The target is an ArsR/SmtB family transcription factor from Paraburkholderia sp. BCC1885.

Target sequence: MLKISGDNWTMPADTINIDAILKALTHPFRRQVLIWLADPEAYFPVRDHLSSAGVPAGIIGMRSGLSQSTVSVHLAQLEQARLVVTKRLGQWVLLSRNESVIHDFADWVDATVADGIERHRLRSRSITQRRQSRAAKRNLGT

Starting binder, a 63-residue minibinder: NEDDETTEWLTEIASRVVRRVRRRREEEDDEDAIDEDEEEELIKFVTETLKDMLESVLENDNQ

Computed backbone of the complex, before any changes:
């Protein structure tokens, strides 16, 4: 059964592009947009149909105080990283967080950092041994 | 400036992850616990790891 590439096997559409995500997250405004989209009701006027479908790009632009062209570039970089999803509803372009991509990225960060911590602790064992020796000396000198 | 803001952001991520690992080891009553001095060292280590990842992707943008 070696026809996975030919079987329309569901390649995880959630396979994320770590480099694209890291690049998108380098700019504070793009991080701020994600914060706003995590709780749109806290940051934008509530409109029942808009809050369920996303936030209009124009509204994000107005809150930012940046030019329309500058905002468009930033939103495109978030979309290219798949951190946001855009929908067209009539004349509106609506944005929302891509929760599955954000979740997978958070998992990747947790796993990668946890592995790094474990390896680093093995290298730092001589430092831990020195602290334990000092604690033993302190107890003896009490 | 923008480098300082990014470093602060990466430090926050590092702090959250390291503290989560420390709490997990404490909940498991692990003899190899992470003390406060080691927590501080690990936050620095993780921050540098995240900075290295970020610098790598920015070098690729120069293409």

All structures and binding effects here are computed predictions, and none has been measured experimentally.

## Step 1: positions 2, 25 and 33

Are E2L, R25Y and A33P likely to make the binder stickier toward the target?

Prediction: Yes, likely much stickier. This variant becomes the incumbent, the best design so far.

In the binder's first helix, R25 sits near the like-charged target R121. Y25 packs against that arginine instead, plausibly replacing repulsion with a favorable contact. Loop residue P33 keeps alanine's backbone hydrogen bond to target R121 and may stiffen the loop. L2 gives up the glutamate's contact with target P28, while binder V21 gains one with target A114. No substitution can be credited alone.

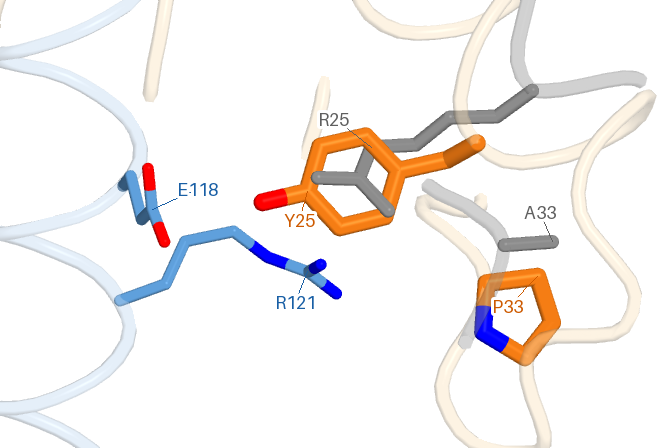
R25Y and A33P beside target E118 and R121, with old side chains gray, new ones orange and target residues blue. Only one of the repeated predictions is pictured each time, with dashes for its possible hydrogen bonds; the discussion ignores those that don't recur across predictions.

## Step 2: positions 38, 42 and 46

Is the E38D, L42F, V46R variant an improvement over the incumbent?

Prediction: No, it is a long step backward.

All three sit in the binder's second helix. In the incumbent, E38 forms salt bridges with target R121 and R125, L42 lies against target I117 and H120, and V46 against target V113 and I117. The variant has no reliable modelled placement, so its contacts are unknown. A shortened acid, a bulky ring or a charge amid hydrophobic residues could each contribute.

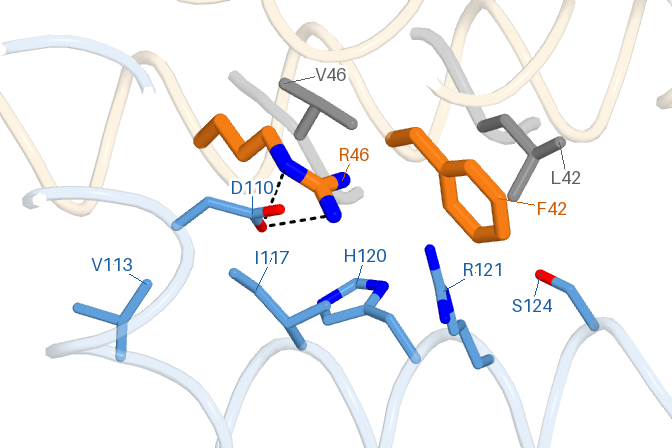
L42F and V46R with target D110, V113, I117, H120, R121 and S124.

## Step 3: positions 5, 21 and 58

Claim: the E5A, V21A, L58T variant binds better than the incumbent. Agree or disagree?

Prediction: Disagree; it is about equal, and the incumbent stays.

Loop position 5 moves from target P28 to Q32. The smaller A21 and T58, one in each helix, only graze target I117 and T26, where their predecessors packed. The binder shifts, losing its R20 salt bridge to target D110 but bringing its W9 against target L34 and I35. Gains and losses may cancel.

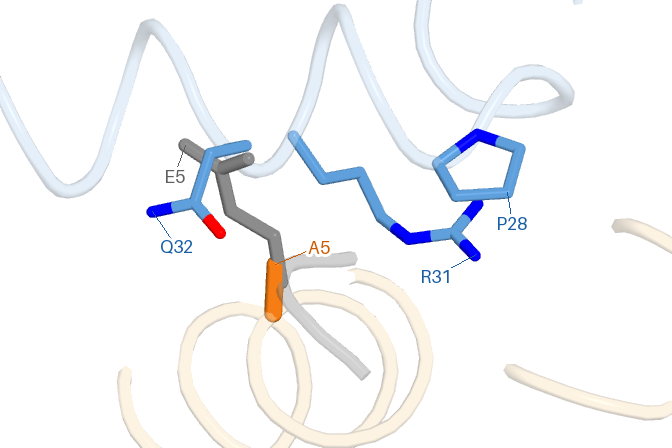
E5A near target P28, R31 and Q32, with the old binder overlaid on the new pose.

## Step 4: positions 21, 25 and 46

Are V21L, Y25H and V46S likely to make the binder stickier?

Prediction: No, likely unchanged, so none is kept.

L21 retains contact with target I117 but not A114. H25 trades packing on target R121 for a hydrogen bond to target E118. The small, polar S46 hardly reaches target V113 and I117, though binder L50 and M53 pick up contacts with target V113 and W108, perhaps compensating.

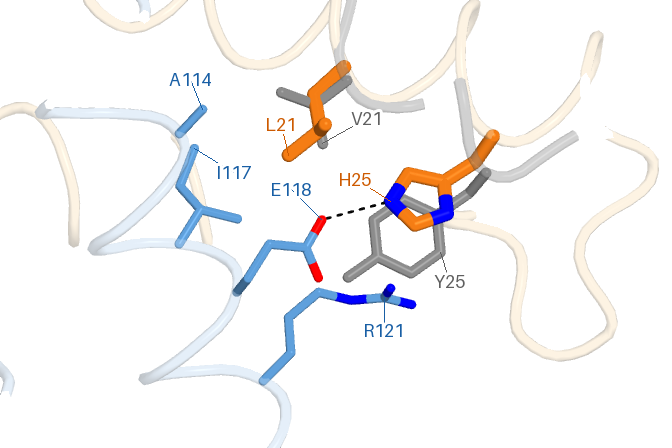
V21L and Y25H with target A114, I117, E118 and R121.

## Step 5: position 45

Is the F45Y variant an improvement over the incumbent?

Prediction: No, it is a step backward.

F45, in the second helix, rests on target G116 and H120. Y45 rests on target G116 and I117 instead, and its added hydroxyl shows no hydrogen bond to the target. In this pose, losing the histidine contact while introducing an unpaired polar group may be the cost.

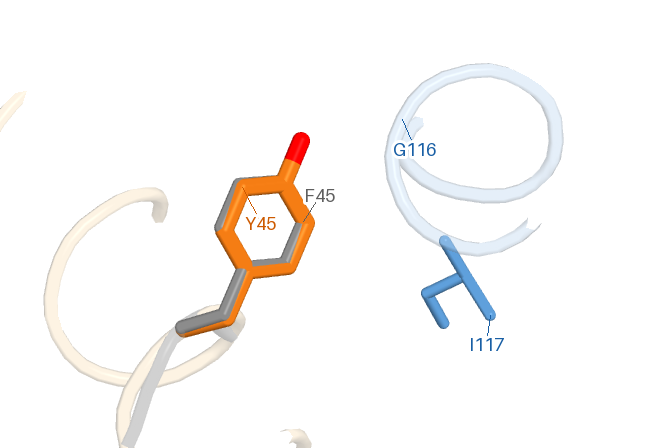
F45Y beside target G116 and I117, with the old binder overlaid on the new pose.

## Step 6: positions 5, 41 and 54

Claim: the E5I, E41D, L54F variant binds better than the incumbent. Agree or disagree?

Prediction: Disagree; it binds much worse.

I5 contacts target Q32 in place of P28, and D41 preserves the hydrogen bond to target H120. Late in the second helix, F54 lies against target L22 and L25, whereas leucine touched T26. Binder D61 also stops packing on target K23. The larger ring may disturb this end of the helix, but its effect is not isolated.

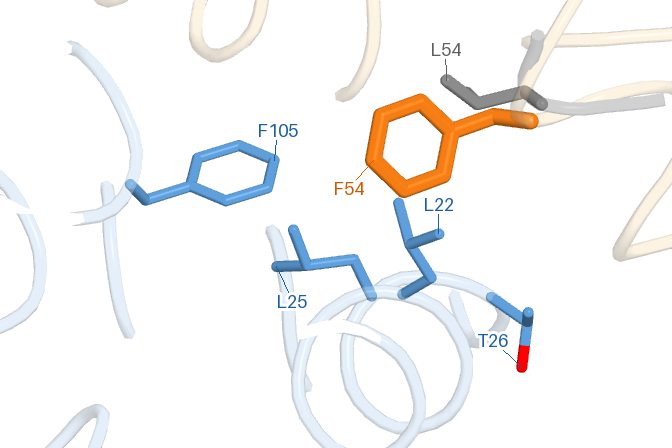
L54F with target L22, L25, T26 and F105.

## Step 7: position 42

Is L42H likely to make the binder stickier?

Prediction: No, likely far less sticky.

This substitution alone leaves the binder without a dependable modelled pose. Leucine fits against target I117 and H120, and a flat, polar histidine probably cannot fill that space in the same way. With step 2, this suggests that position 42 prefers an aliphatic side chain to a ring.

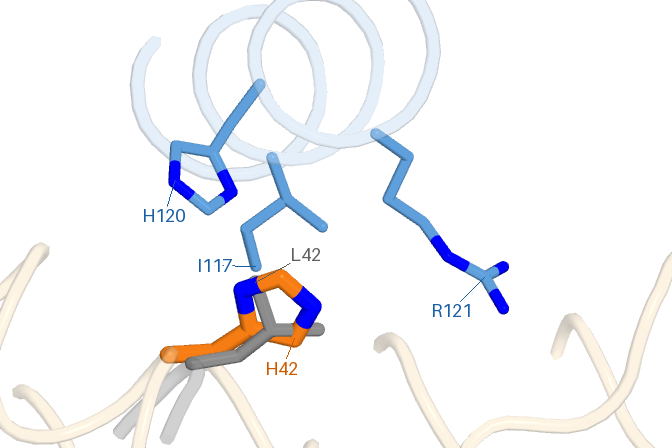
L42H beside target I117, H120 and R121.

## Step 8: positions 6, 25 and 32

Is the T6I, Y25R, D32E variant an improvement over the incumbent?

Prediction: No, it is a large setback.

Loop residue T6 hydrogen-bonds to target R31 and the backbone of target T26; isoleucine, lacking a hydroxyl, loses both bonds. R25 gains a salt bridge to target E118 but again puts positive charge beside target R121. In the connecting loop, E32 keeps the salt bridge to target R125 but loses the one to R121. Binder V21 also leaves target A114 and I117. Any of these could matter.

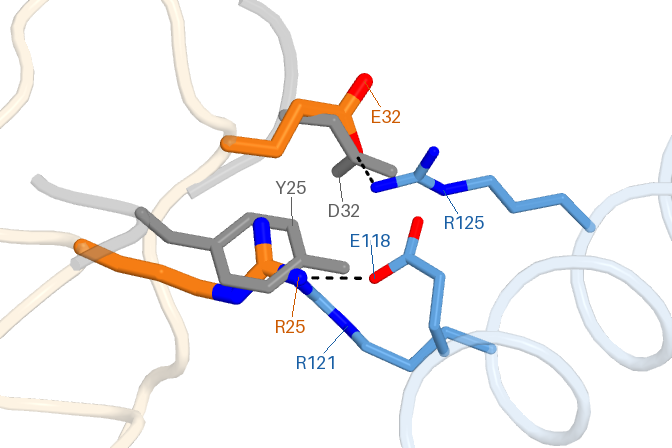
D32E and Y25R with target E118, R121 and R125.

## Step 9: position 9

Claim: the W9F variant binds better than the incumbent. Agree or disagree?

Prediction: Agree, it binds better and becomes the incumbent.

Early in the first helix, W9 lies against target L25 and R31. The smaller F9 nestles among target L25, L34, I35 and I102, a hydrophobic cluster that probably suits its compact, nonpolar ring. The binder shifts: its T6 meets target P28 and makes a backbone hydrogen bond with target R31, and its E8 reaches target I35. This apparently outweighs losing the binder V17 contact with target V113 and the binder R20 salt bridge to target D110.

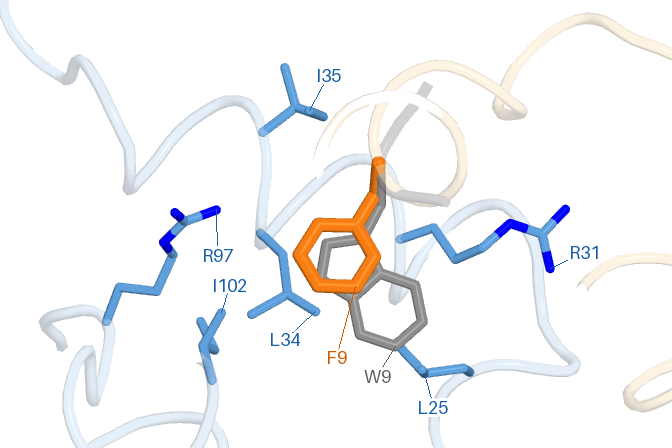
W9F among target L25, R31, L34, I35, R97 and I102, with the old binder overlaid on the new pose.

## Step 10: positions 20, 45 and 50

Are R20E, F45L and L50F likely to make the binder stickier?

Prediction: No, likely much less sticky.

In the incumbent's first helix, R20 hydrogen-bonds to target H103 and the A106 backbone and pairs with target D107. Glutamate loses all this and merely brushes the like-charged target D110. L45 keeps target H120 but drops G116 and I117, while position 50 switches from target V109 to V113. The binder moves, surrendering the T6 and E8 contacts gained in step 9. Charge reversal is a plausible cause, though not tested alone.

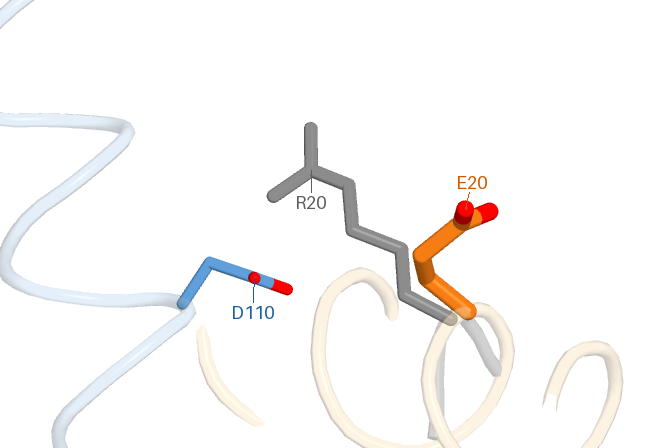
R20E near target D110, with the old binder overlaid on the new pose.

## Step 11: positions 41, 45 and 49

Is the E41D, F45Y, T49K variant an improvement over the incumbent?

Prediction: No, it is on par and is not kept.

Along the second helix, D41 still hydrogen-bonds to target H120 but no longer to S124. Y45 retains the ring's packing on target G116, I117 and H120 and adds a hydrogen bond to the G116 backbone. Position 49 scarcely touches target V113 as either residue, which may explain why lysine is tolerated.

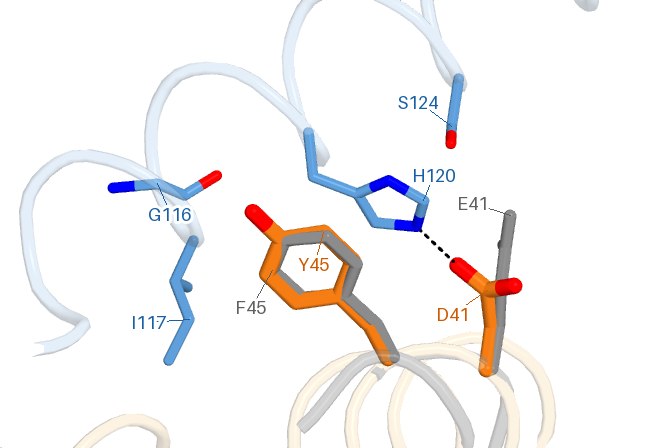
F45Y and E41D with target G116, I117, H120 and S124.

## Step 12: position 17

Claim: the V17F variant binds better than the incumbent. Agree or disagree?

Prediction: Disagree; it binds far worse.

V17, midway along the first helix, fits against target A106, V109 and D110. Phenylalanine keeps these and adds target V113, but the binder shifts and its T6 and E8 lose their step 9 contacts. The ring probably needs more room than the site offers, so a local gain costs the wider fit.

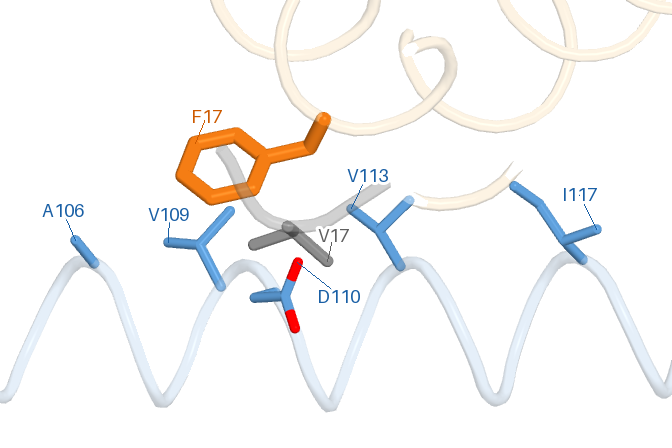
V17F with target A106, V109, D110, V113 and I117.

## Step 13: position 41

Is E41D alone likely to make the binder stickier?

Prediction: No, likely unchanged, and the incumbent stands.

The shorter acid holds its hydrogen bond to target H120 and loses the one to S124, which therefore seems dispensable. This tolerance points toward the other substitutions in step 6, although that step used an earlier incumbent.

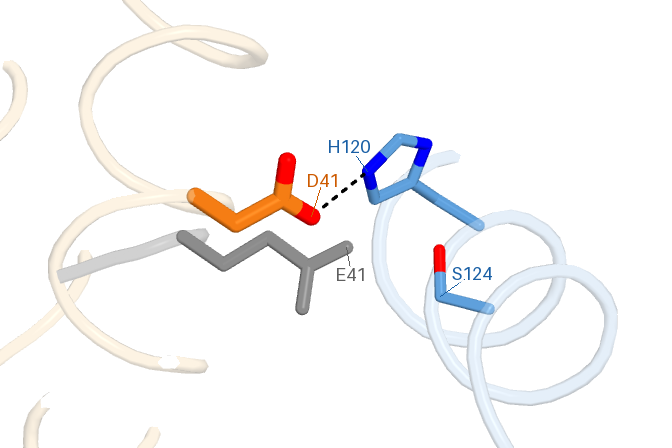
E41D beside target H120 and S124.

## Step 14: positions 4, 8 and 45

Is the D4G, E8A, F45Y variant an improvement over the incumbent?

Prediction: No, it is level, so nothing carries forward.

Loop position 4 has no lasting target contact before or after. A8 touches target I35 as glutamate did, suggesting that this first-helix contact needs no charge. Y45 again keeps the ring's packing and hydrogen-bonds to the target G116 backbone.

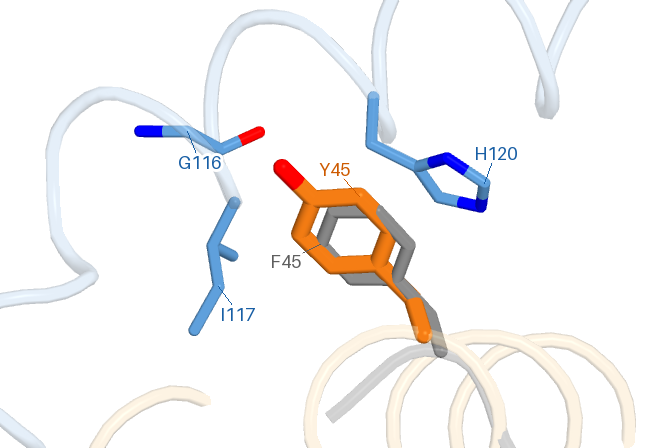
F45Y against target G116, I117 and H120.

## Step 15: position 45

Claim: F45Y alone gives a better binder than the incumbent. Agree or disagree?

Prediction: Disagree; it is about equal, and F45 stays.

Unlike in step 5, tyrosine keeps target H120 and finds a hydrogen-bond partner in the target G116 backbone. That bond may just repay the cost of taking a hydroxyl out of water. The same substitution can fare differently once another, here W9F, changes the pose.

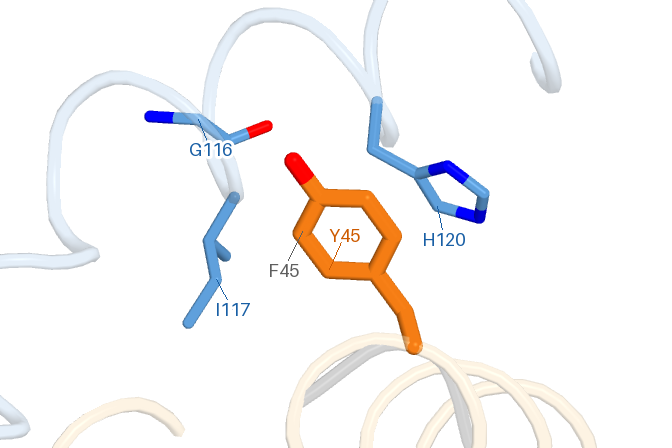
The single substitution F45Y with target G116, I117 and H120.

## Step 16: position 62

Is N62W likely to make the binder stickier?

Prediction: No, likely unchanged, so it is dropped.

At the tip of the second helix, neither residue makes a steady target contact. A large hydrophobic ring presumably adds nothing without a surface to meet.

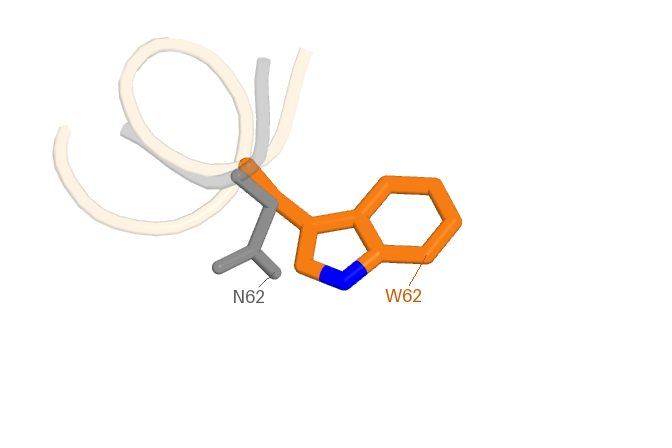
N62W, with no target residue close enough to draw.

## Step 17: positions 12, 16 and 24

Is the E12M, R16I, R24K variant an improvement over the incumbent?

Prediction: No, it falls far behind.

All three lie in the first helix. M12 touches target R97 but cannot form glutamate's salt bridge. I16 packs on target H103 and A106, escaping arginine's repulsion from target R97 but losing its salt bridge to target E99. K24 preserves the pairing with target D110. Binder T6 and L10 also lose contact with target R31. The broken charge pairs are likely contributors, though neither is isolated.

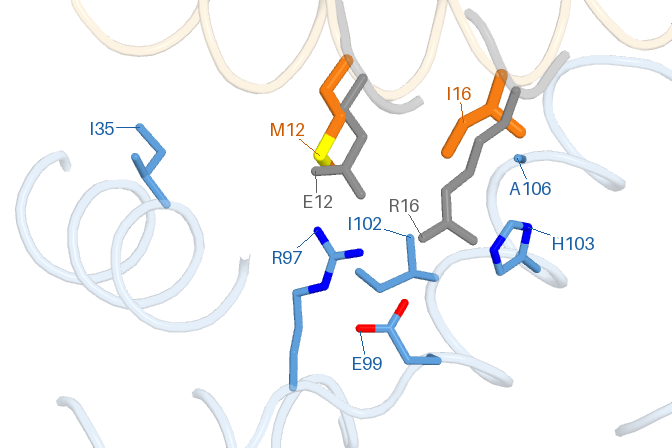
R16I and E12M with target I35, R97, E99, I102, H103 and A106.

## Step 18: positions 40, 45 and 58

Claim: the E40A, F45Y, L58E variant binds better than the incumbent. Agree or disagree?

Prediction: Disagree; it is roughly equal, and the incumbent remains.

In the second helix, position 40 has no stable target contact either way, and Y45 behaves as in step 15. E58 only skims target T26, where leucine packed. As in step 3, that contact appears to contribute little.

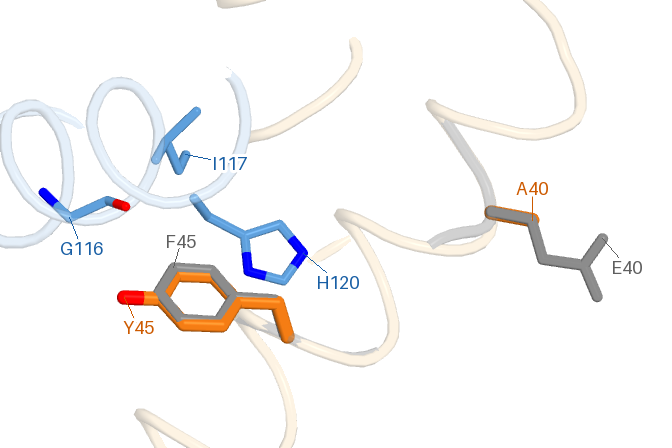
F45Y and E40A, with target G116, I117 and H120.

## Step 19: positions 12, 35 and 61

Are E12R, D35R and D61E likely to make the binder stickier?

Prediction: No, likely far less sticky.

R12 loses the salt bridge to target R97, which it would be expected to repel. Loop position 35 stays clear of the target, and the longer E61 packs on target K23, which aspartate just grazed. The binder shifts, and its T6 and E8 lose their step 9 contacts. Both variants that remove E12 fare badly, although each carries other substitutions.

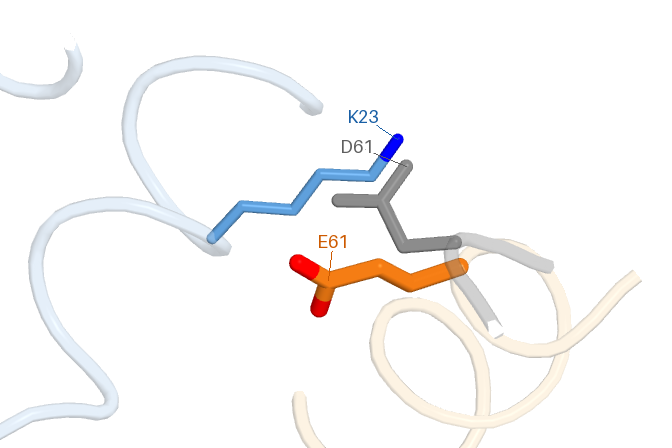
D61E beside target K23.

## The final design

The best design overall is the step 9 incumbent, carrying E2L, W9F, R25Y and A33P. It is predicted to bind far better than the starting binder, with a confidently modelled interface.

Final sequence: NLDDETTEFLTEIASRVVRRVRRRYEEEDDEDPIDEDEEEELIKFVTETLKDMLESVLENDNQ

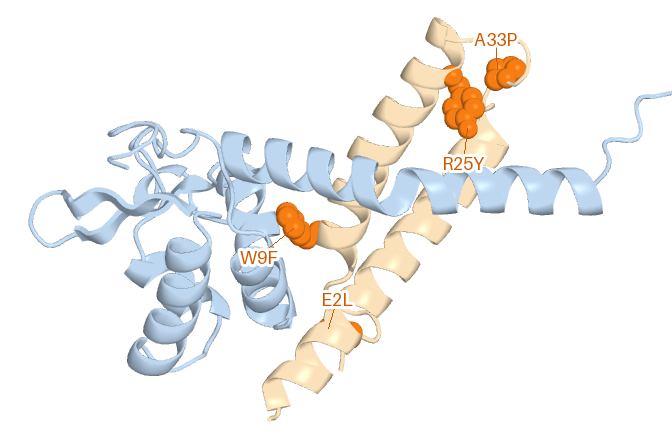
The final complex, with the target pale blue, the binder pale orange and side chains that differ from the start as orange spheres.

## What this target wants

The predictions favor hydrophobic side chains of the right size. Single substitutions give the clearest evidence: phenylalanine over tryptophan at binder position 9, among target L25, L34, I35 and I102; valine over phenylalanine at 17, against target A106 and V109; and leucine over histidine at 42, against target I117, H120 and R121. Position 45 takes an aromatic ring over target G116, with phenylalanine the safer choice across poses.

Grouped substitutions suggest, less firmly, keeping complementary charges: binder E12 with target R97, binder R16 and R20 with target E99 and D107, and binder D32 and E38 with target R121. They also favor threonine at binder position 6, leucine at 54 and an uncharged ring at 25.

Binder positions 4, 40, 49, 58 and 62 appear permissive, and either acid serves at 41. The predictions argue against extra bulk at snug sites, a polar ring at 42, and like charges facing target R97, D110 or R121.